# Shaping a nanobody against the single-stranded DNA binding protein Ssb3

The target, Ssb3 from Eurotiales: MSLQTPRILPAHLHAFHPSSGSSSHTVRILGTVSALRGDTATLTCGNNGDVTLILKSDSHLQMGRVVEVVGKVAELEGGQGLGIRVLATTDWGNPADCDYKIYENVVEVTHKLKPIFYDSNE

The starting binder, a 118-residue nanobody: EVQLVESGGGVVQPGGSLRLSCAASGFTFSSYNMYWYRQAAGIERELIATIDKDGYANYVDSVKGRFTISRDNSENTMYLQMNSLRAEDTGLYYCARRDQGGSGIAYWGQGTLVTVSS

Predicted structure:
Amino acid sequence: MSLQTPRILPAHLHAFHPSSGSSSHTVRILGTVSALRGDTATLTCGNNGDVTLILKSDSHLQMGRVVEVVGKVAELEGGQGLGIRVLATTDWGNPADCDYKIYENVVEVTHKLKPIFYDSNE
Amino acid sequence: EVQLVESGGGVVQPGGSLRLSCAASGFTFSSYNMYWYRQAAGIERELIATIDKDGYANYVDSVKGRFTISRDNSENTMYLQMNSLRAEDTGLYYCARRDQGGSGIAYWGQGTLVTVSS
């Protein structure tokens, strides 16, 4: 079993929700900050959709920056699906300096192996 | 079918202004957050502004104070007013609809070219 915080894309959020039976609810995700409003932000994850971030009161995100987010999967208010309550962020800079396709490939391969590990743990 | 058509690009002098339009069809425009991106030669597309379905706007630092995003839901059209244009604003400008959550689907227009040159 891995002890590392899993790297995900938006489609993987449901596998790490507290009620999913997973032993881990903390995830790591990379994306571009595409909206900021109040205590929430939107993280655009390439062509893999968006994730809503629930920010800490002292969060300092900048529009258009690529950031790595570590946080806990949580339900959004009003049945609006799943988001991430932020624990930490790391600014990776401008999208032009980041090869998001490498990140997508790493996550895709790792995630395809998780259903096999998940099923074999029964 | 979702369609997005950008228009309003052209050649302009530094310090000039342009207004871009994005005409949307094939979906309930008022229900979606909308985005402007641009792409300079040899560089990947970069986000420059967003507007949510309520009209709340966000801008990257490089355009804040110079560009204004807006939407007219009755005309299914989004706009980008670009003032105080600079040479580094030259590029293809795309509007986009990005679906929320894990679907991963983004819809793009064909782009409109903005050239800022003396």
């Amino acid at each position: 079993m891995s002890l590392q915080t899993p790297r995900i894309l938006p489609a993987h959020l449901h596998a790490f929700h507290p009620s999913s039976g997973s032993s881990s609810h903390t995830v790591r995700i990379l994306g571009t900050v595409s909206a900021l409003r109040g205590d929430t932000a939107t993280l655009t994850c390439g062509n893999n959709g968006d994730v809503t971030l629930i920010l800490k009161s002292d969060s300092h995100l900048q529009m258009g920056r690529v950031v790595e987010v570590v946080g806990k999967v949580a339900e959004l208010e009003g049945g609006q699906g799943l988001g991430i309550r932020v624990l930490a962020t790391t600014d990776w800079g401008n999208p032009a300096d980041c090869d998001y396709k490498i990140y997508e490939n790493v996550v895709e391969v790792t995630h395809k192996l998780k259903p096999i590990f998940y099923d074999s743990n029964e | 079918e979702v369609q997005l058509v950008e228009s309003g690009g052209g050649v302009v002098q530094p310090g000039g202004s342009l207004r871009l339009s994005c005409a949307a069809s094939g979906f309930t425009f008022s229900s979606y957050n909308m985005y402007w991106y641009r792409q300079a030669a040899g560089i990947e597309r970069e986000l420059i502004a967003t507007i949510d379905k309520d009209g709340y706007a966000n801008y990257v630092d490089s355009v804040k104070g110079r560009f204004t995003i807006s939407r007219d839901n009755s005309e299914n059209t989004m706009y980008l007013q670009m003032n105080s244009l600079r040479a580094e604003d030259t590029g293809l400008y795309y509007c986009a609809r990005r679906d929320q959550g894990g679907s991963g689907i983004a819809y793009w227009g064909q782009g409109t070219l903005v050239t800022v040159s003396s």

The site is built mainly from target strands carrying Ser34 to Arg37, Thr44 and Asp50, bordered by loops and a short helix. It offers opposite charges, the positive Arg37 and the negative Asp50. The binder's CDR2 loop lies along the Ser34 to Arg37 stretch, while CDR3 reaches Asp50. From the framework, binder Leu47 rests on target Ser34, and binder Val60 on target Met63.

All structures and binding outcomes here are computed, not measured. Residues are numbered sequentially along each chain, without an antibody scheme. Each variant is built on and compared with the best design so far, called the reference.

## 1. D99L

Binder Asp99, in CDR3, only grazes target Asp50, and here it becomes leucine. Binding-wise, the variant is predicted to be impaired, so Asp99 stays.

No reliable bound arrangement emerges. So faint an original contact does not explain the loss, though the aspartate may help shape its loop.

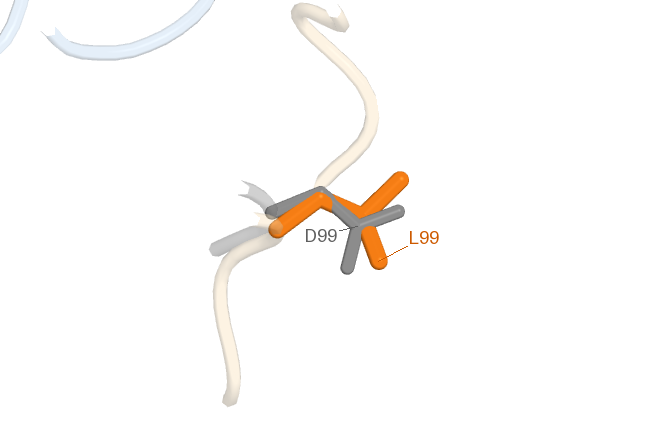
The D99L site, with the old side chain gray and the new one orange; target residues, blue in close-ups, are too distant to appear here. Throughout, dashed lines are the polar contacts of just the one model drawn; the text follows the consensus of the predictions, so the two can differ.

## 2. R98P

Proline replaces CDR3 Arg98, which forms a salt bridge with target Asp50 and a hydrogen bond to the backbone of target Gly46. The modelled interaction with the target suffers, and the mutation is dropped.

The variant cannot be placed with confidence. Proline has neither the charge nor the hydrogen-bond donors of arginine, which probably accounts for the decline.

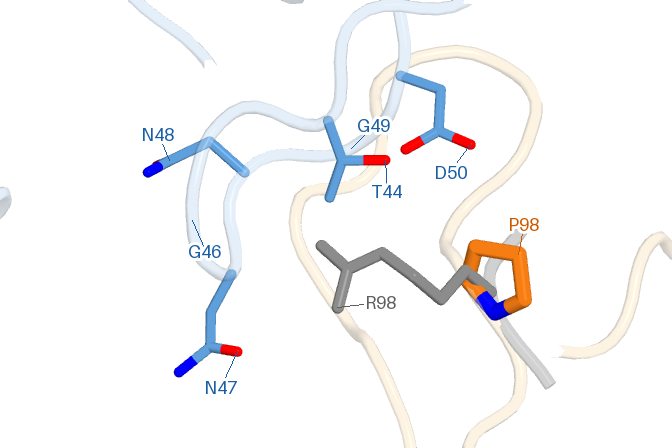
R98P beside target Thr44 and Gly46 to Asp50.

## 3. Y35R

Binder Tyr35, in CDR1, makes only glancing contact with target Ser34 and Asp50. With arginine in its place, the binder is predicted to outperform the reference, and Y35R is carried forward.

Arg35 forms a salt bridge with target Asp50 and a hydrogen bond to target Thr44. A flexible, positive side chain seems to suit this polar, acidic patch better than a ring that scarcely engages it.

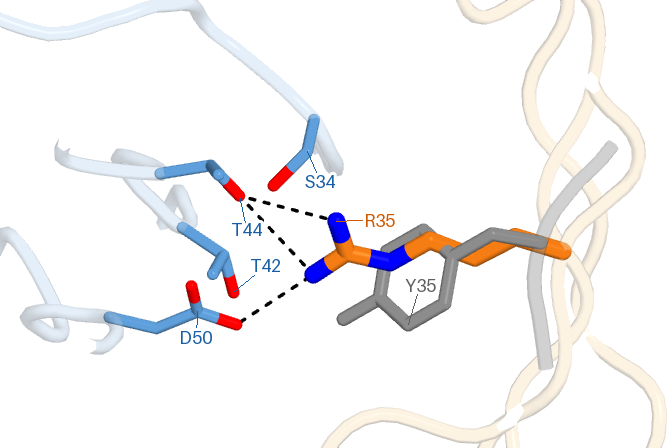
Y35R with target Ser34, Thr42, Thr44 and Asp50.

## 4. Y56H

Tyr56 of CDR2 lies against target Arg37 and is mutated to histidine. Judged against the reference, Y56H confers greatly diminished predicted binding, so tyrosine is retained.

Modelling finds no convincing complex. Tyrosine's broad, electron-rich ring is a good partner for arginine, and the smaller histidine ring may be a poor substitute.

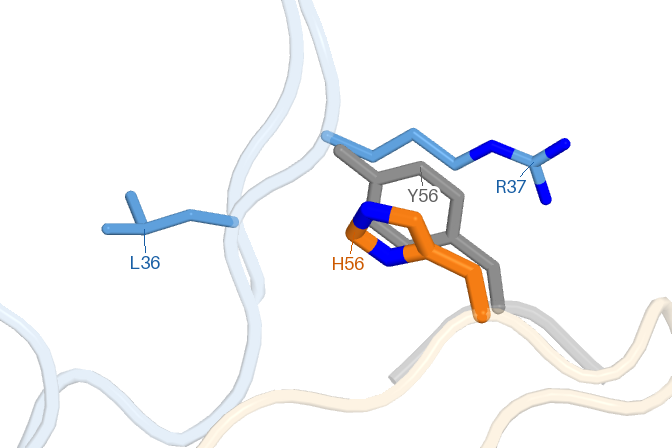
Y56H next to target Leu36 and Arg37.

## 5. G102P

Gly102 of CDR3 brushes target Pro10, Ala11 and Asn48. Now, when it becomes proline, computed binding gets better, and this variant is the new reference.

Pro102 settles against Pro10 and Leu13 of the target helix. Binder Arg98 gains a hydrogen bond to the target's Gly49 backbone and packing against its Asp50, although binder Val60 leaves target Met63. Proline plausibly supplies nonpolar surface while stiffening the loop in a useful shape.

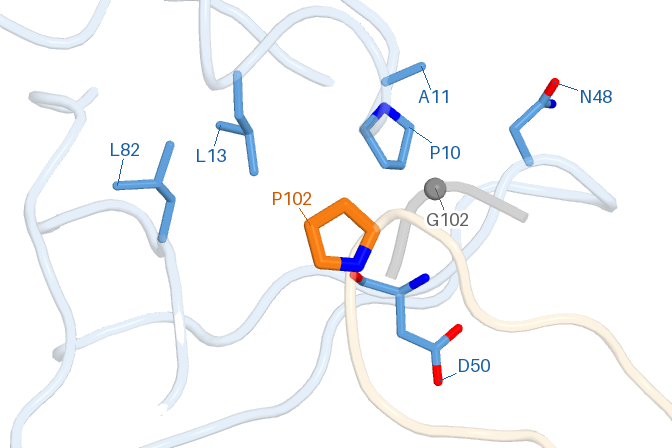
G102P among target Pro10, Ala11, Leu13, Asn48, Asp50 and Leu82.

## 6. Y56R

Arginine replaces binder Tyr56, the ring resting on target Arg37. Binding-wise, the variant is predicted to be severely impaired, and it is set aside.

No dependable pose is found. The mutation removes the ring and would put a positive charge beside another, so repulsion may add to the lost packing.

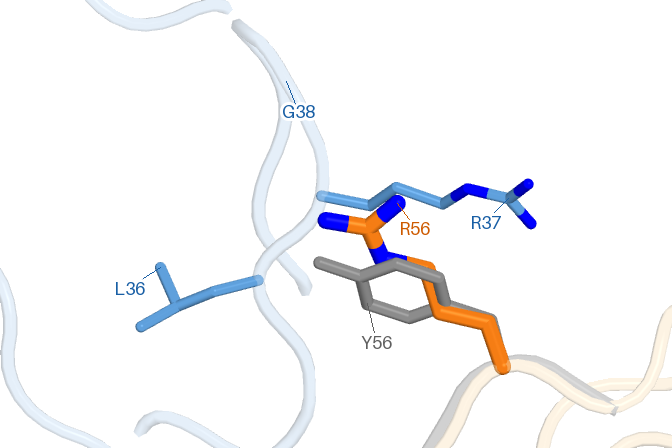
Y56R overlaid on the reference pose, with target Leu36, Arg37 and Gly38.

## 7. Y56N

The same binder tyrosine, still against target Arg37, now becomes the small, neutral asparagine. The computed interaction suffers badly, and Tyr56 remains.

Again the binding geometry is uncertain. Since a neutral replacement also fails, repulsion cannot be the whole story at this position. Histidine, arginine and asparagine all lack tyrosine's large aromatic face, the likeliest common cause.

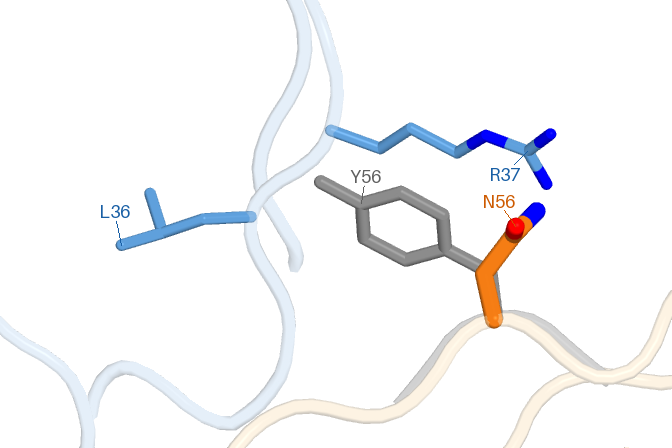
Y56N overlaid on the reference pose, with target Leu36 and Arg37.

## 8. D52Y

Binder Asp52, in CDR2, forms a salt bridge with target Arg37. With tyrosine in its place, the binder is expected to underperform the reference by a wide margin, so the aspartate is kept.

The variant has no well-defined position on the target. Although a ring suits binder position 56, position 52 appears to need a negative charge, a compact side chain, or both.

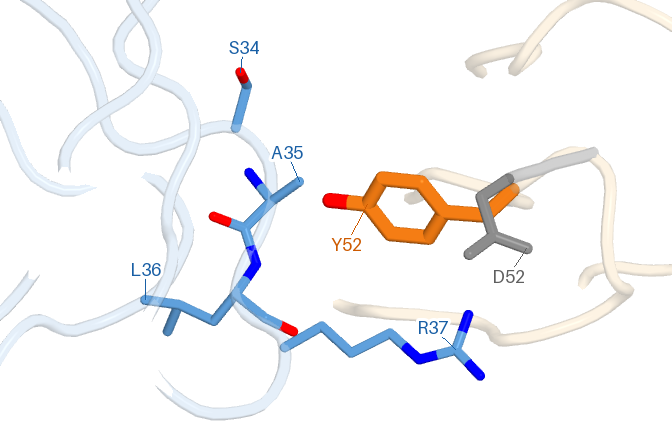
D52Y superimposed on the reference pose, with target Ser34 to Arg37.

## 9. N58D

Asn58 of CDR2 hydrogen-bonds to the backbone of target Leu36 and leans on target Met63. Judged against the reference, aspartate here confers sharply diminished modelled binding and is not adopted.

Asp58 keeps the Met63 contact but loses the hydrogen bond, and binder Asp54 loses its salt bridge to target Arg37. Asparagine's amide can donate a hydrogen bond to a backbone carbonyl, whereas the similarly shaped aspartate cannot. That difference may help hold CDR2 in register.

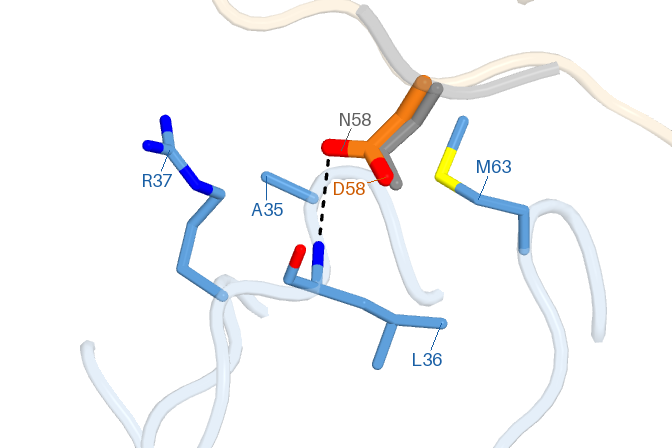
N58D with target Ala35, Leu36, Arg37 and Met63.

## 10. Y59R

Tyr59 of CDR2 sits at the fringe of the interface, just reaching target Met63. When it comes to Y59R, predicted binding gets worse, and the reference stands.

Arg59 is equally peripheral. Binder Val60 regains target Met63, while binder Pro102 loses target Leu13. This exchange suggests a small shift of the binder, but does not clearly explain the result.

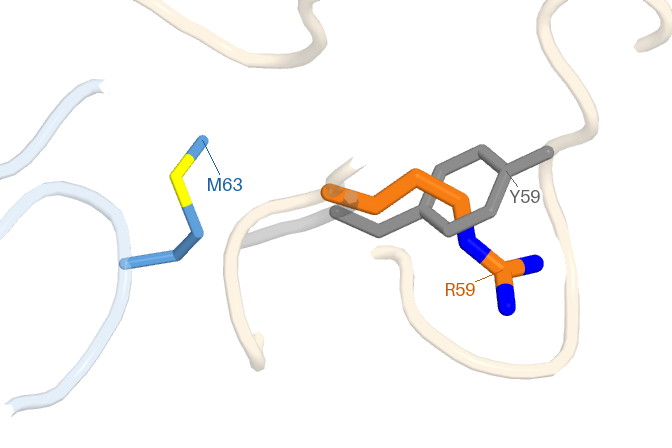
Y59R near target Met63.

## 11. R98G

Binder Arg98 by now hydrogen-bonds to the target backbone at Gly46 and Gly49, and both touches and pairs its charge with target Asp50. Glycine removes the side chain altogether. Binding-wise, the variant is computed to be impaired, so arginine stays.

Gly98 hardly reaches Asp50. Binder Arg35 loses a hydrogen bond it has in the reference, to target Ser34, and binder Pro102 comes away from the helix. New contacts, from binder Val60 to target Met63 and binder Gln100 to target Thr52, evidently do not compensate. Arg98 seems to position its neighbours as well as grip the target.

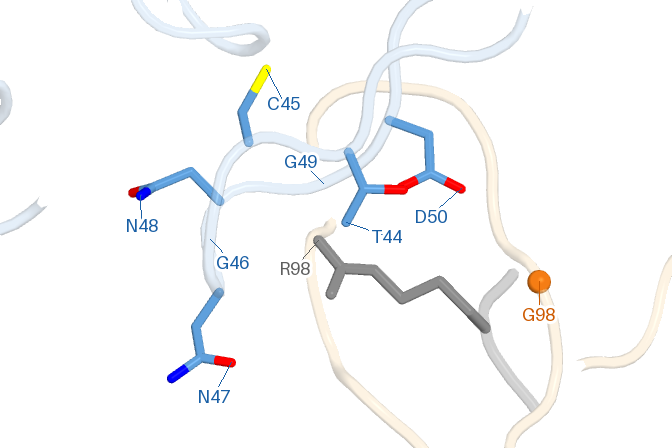
R98G alongside target Thr44 to Asp50.

## 12. D54W

Tryptophan replaces Asp54 of CDR2, another salt-bridge partner of target Arg37. The predicted interaction suffers heavily, and the mutation is discarded.

No trustworthy complex results. As at binder position 52, a small acid gives way to a bulky aromatic, so the effects of lost charge and added size cannot be separated.

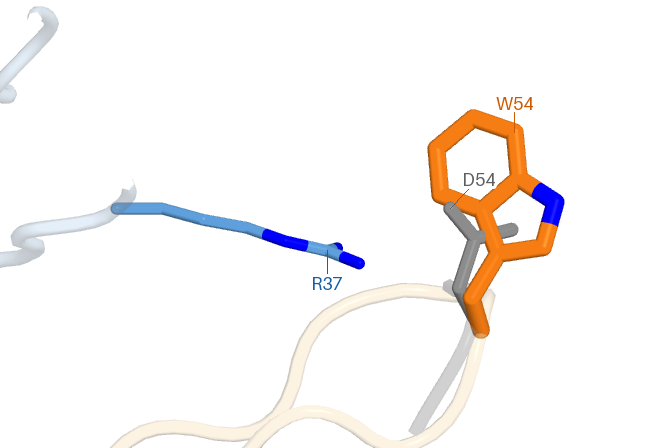
D54W superimposed on the reference pose, with target Arg37.

## 13. G104L

Gly104 of CDR3 lies in marginal contact with target Gly49. With leucine in place, the binder falls far short of the reference in predicted binding, and glycine is retained.

Leu104 rests on target Asn48, but binder Arg98 loses its hydrogen bond to the target's Gly49 backbone. Glycine may provide the room or backbone freedom that lets CDR3 sit closely.

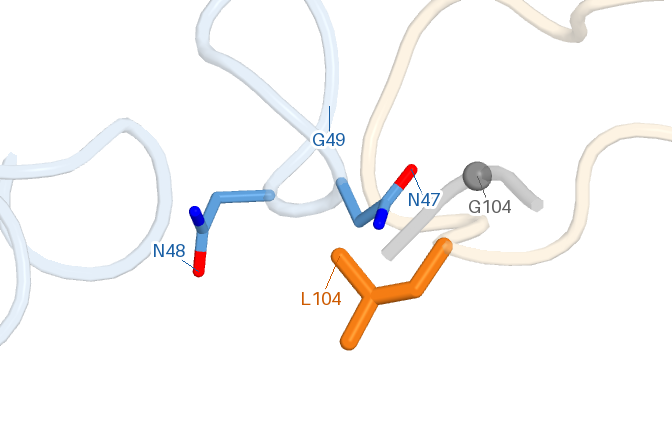
G104L with target Asn47, Asn48 and Gly49, the reference binder overlaid on the variant's pose.

## 14. R98L

Leucine offers a nonpolar substitute for binder Arg98, the partner of target Gly46, Gly49 and Asp50. Judged against the reference, R98L confers diminished computed binding and is left behind.

Leu98 only skims target Thr44 and Asp50. Binder Arg35 loses its bond to target Ser34, and binder Pro102 slides from target Leu13 to Ala11. Hydrocarbon bulk apparently cannot stand in for arginine's charged tip.

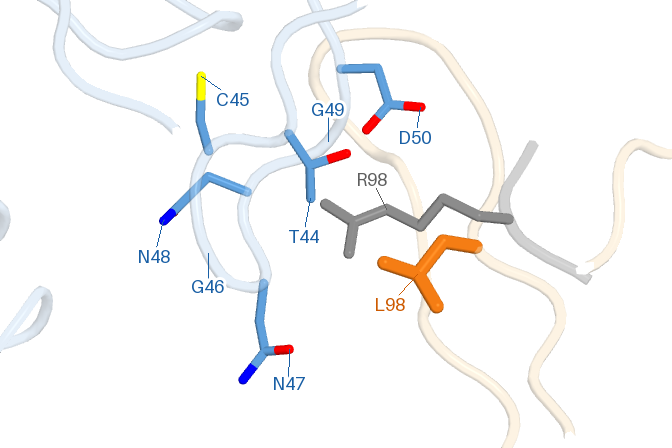
R98L alongside target Thr44 to Asp50.

## 15. T50H

Binder Thr50, in CDR2, hydrogen-bonds to the backbone of target Ser34. Now, with the change to histidine, modelled binding gets better, and T50H joins Y35R and G102P in the reference.

His50 preserves the backbone bond and also lies against target Ser34 and Ala35, while binder Val60 returns to target Met63. The gain probably comes from adding packing without giving up the polar contact.

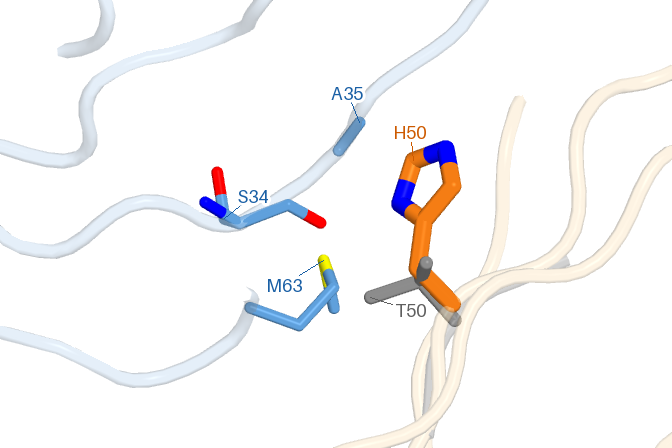
T50H with target Ser34, Ala35 and Met63.

## 16. G101L

Gly101 of CDR3 shares a backbone-to-backbone hydrogen bond with target Asp50, and is mutated to leucine. Binding-wise, the variant is predicted to be strongly impaired, so Gly101 stays.

Leu101 reaches target Pro10, but the backbone bond disappears. Binder Arg98 picks up target Thr44 while losing its hold on Gly49 and its packing against Asp50. Making room for a side chain likely displaces the loop.

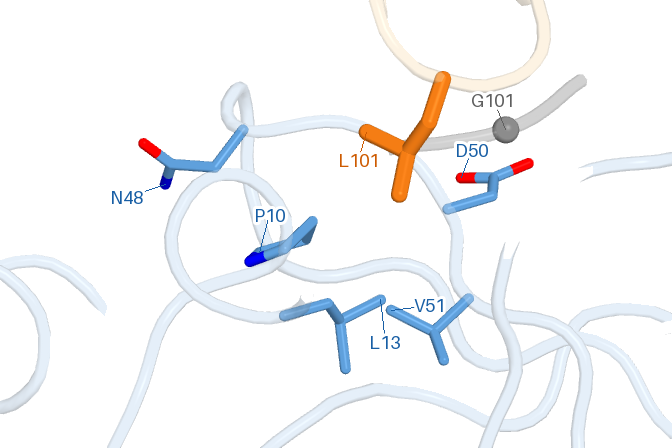
G101L among target Pro10, Leu13, Asn48, Asp50 and Val51.

## 17. R98Y

Tyrosine replaces binder Arg98, which engages target Gly46, Gly49 and Asp50. The interaction with the target is expected to suffer, and the reference is unchanged.

Tyr98 lies on target Thr44 without arginine's polar contacts, and binder Pro102 loses target Leu13. Proline, glycine, leucine and tyrosine differ widely in size, so their shared lack of a charged, hydrogen-bonding tip is the simplest explanation.

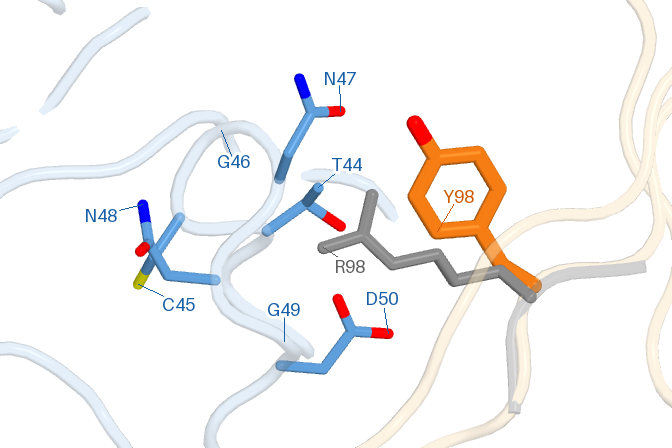
R98Y alongside target Thr44 to Asp50.

## 18. D99K

Lysine reverses the charge of binder Asp99, which has only slight contact with target Asp50. With D99K in place, the binder is predicted to underperform the reference, and the mutation is not kept.

Lys99 finds no lasting partner on the target, and binder Arg98 loses its hold on target Gly49. Together with D99L, this suggests that the aspartate acts indirectly, perhaps by supporting the shape of CDR3.

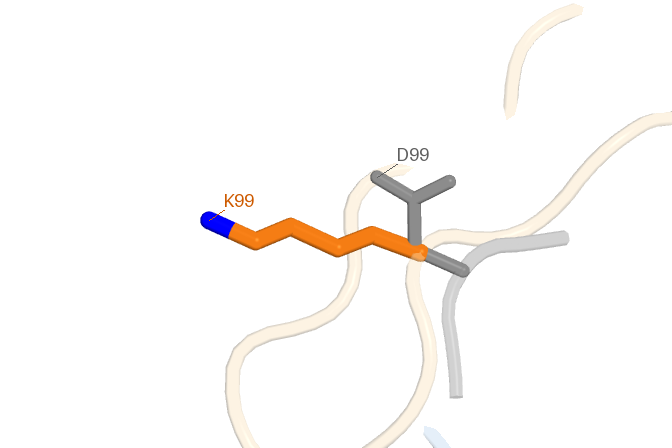
The D99K site, with no target residue near enough to be drawn.

## What the target asks of a binder

The best design carries Y35R, T50H and G102P. Its predicted binding is far better than that of the starting nanobody, with moderate confidence in the modelled interface.

Its sequence: EVQLVESGGGVVQPGGSLRLSCAASGFTFSSYNMRWYRQAAGIERELIAHIDKDGYANYVDSVKGRFTISRDNSENTMYLQMNSLRAEDTGLYYCARRDQGPSGIAYWGQGTLVTVSS

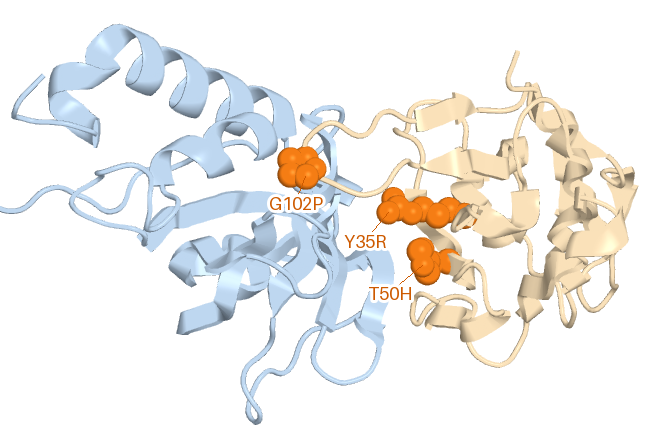
The final complex, with the target pale blue, the binder pale orange and the side chains from Y35R, T50H and G102P as orange spheres.

The predictions favor a binder that answers both of the site's charges. Around target Arg37, they favor small acids at binder positions 52 and 54 and a tyrosine ring at 56. Around target Asp50, they favor arginines at binder positions 35 and 98, which combine salt bridges with hydrogen bonds.

Along the target's Ser34 to Leu36 stretch, the preferred side chains both pack and hydrogen-bond to the backbone, as binder His50 and Asn58 do, with framework Leu47 and Val60 adding nonpolar contact. In CDR3, the models favor proline at 102 against the target helix, glycines at 101 and 104, and aspartate at 99.

The predictions argue against trading salt bridges for bulk, replacing binder Asn58 with an acid, or crowding the glycine positions with leucine. Even peripheral residues such as binder Tyr59 are not necessarily free to change. Added packing is favored where the existing hydrogen bonds to the target backbone survive.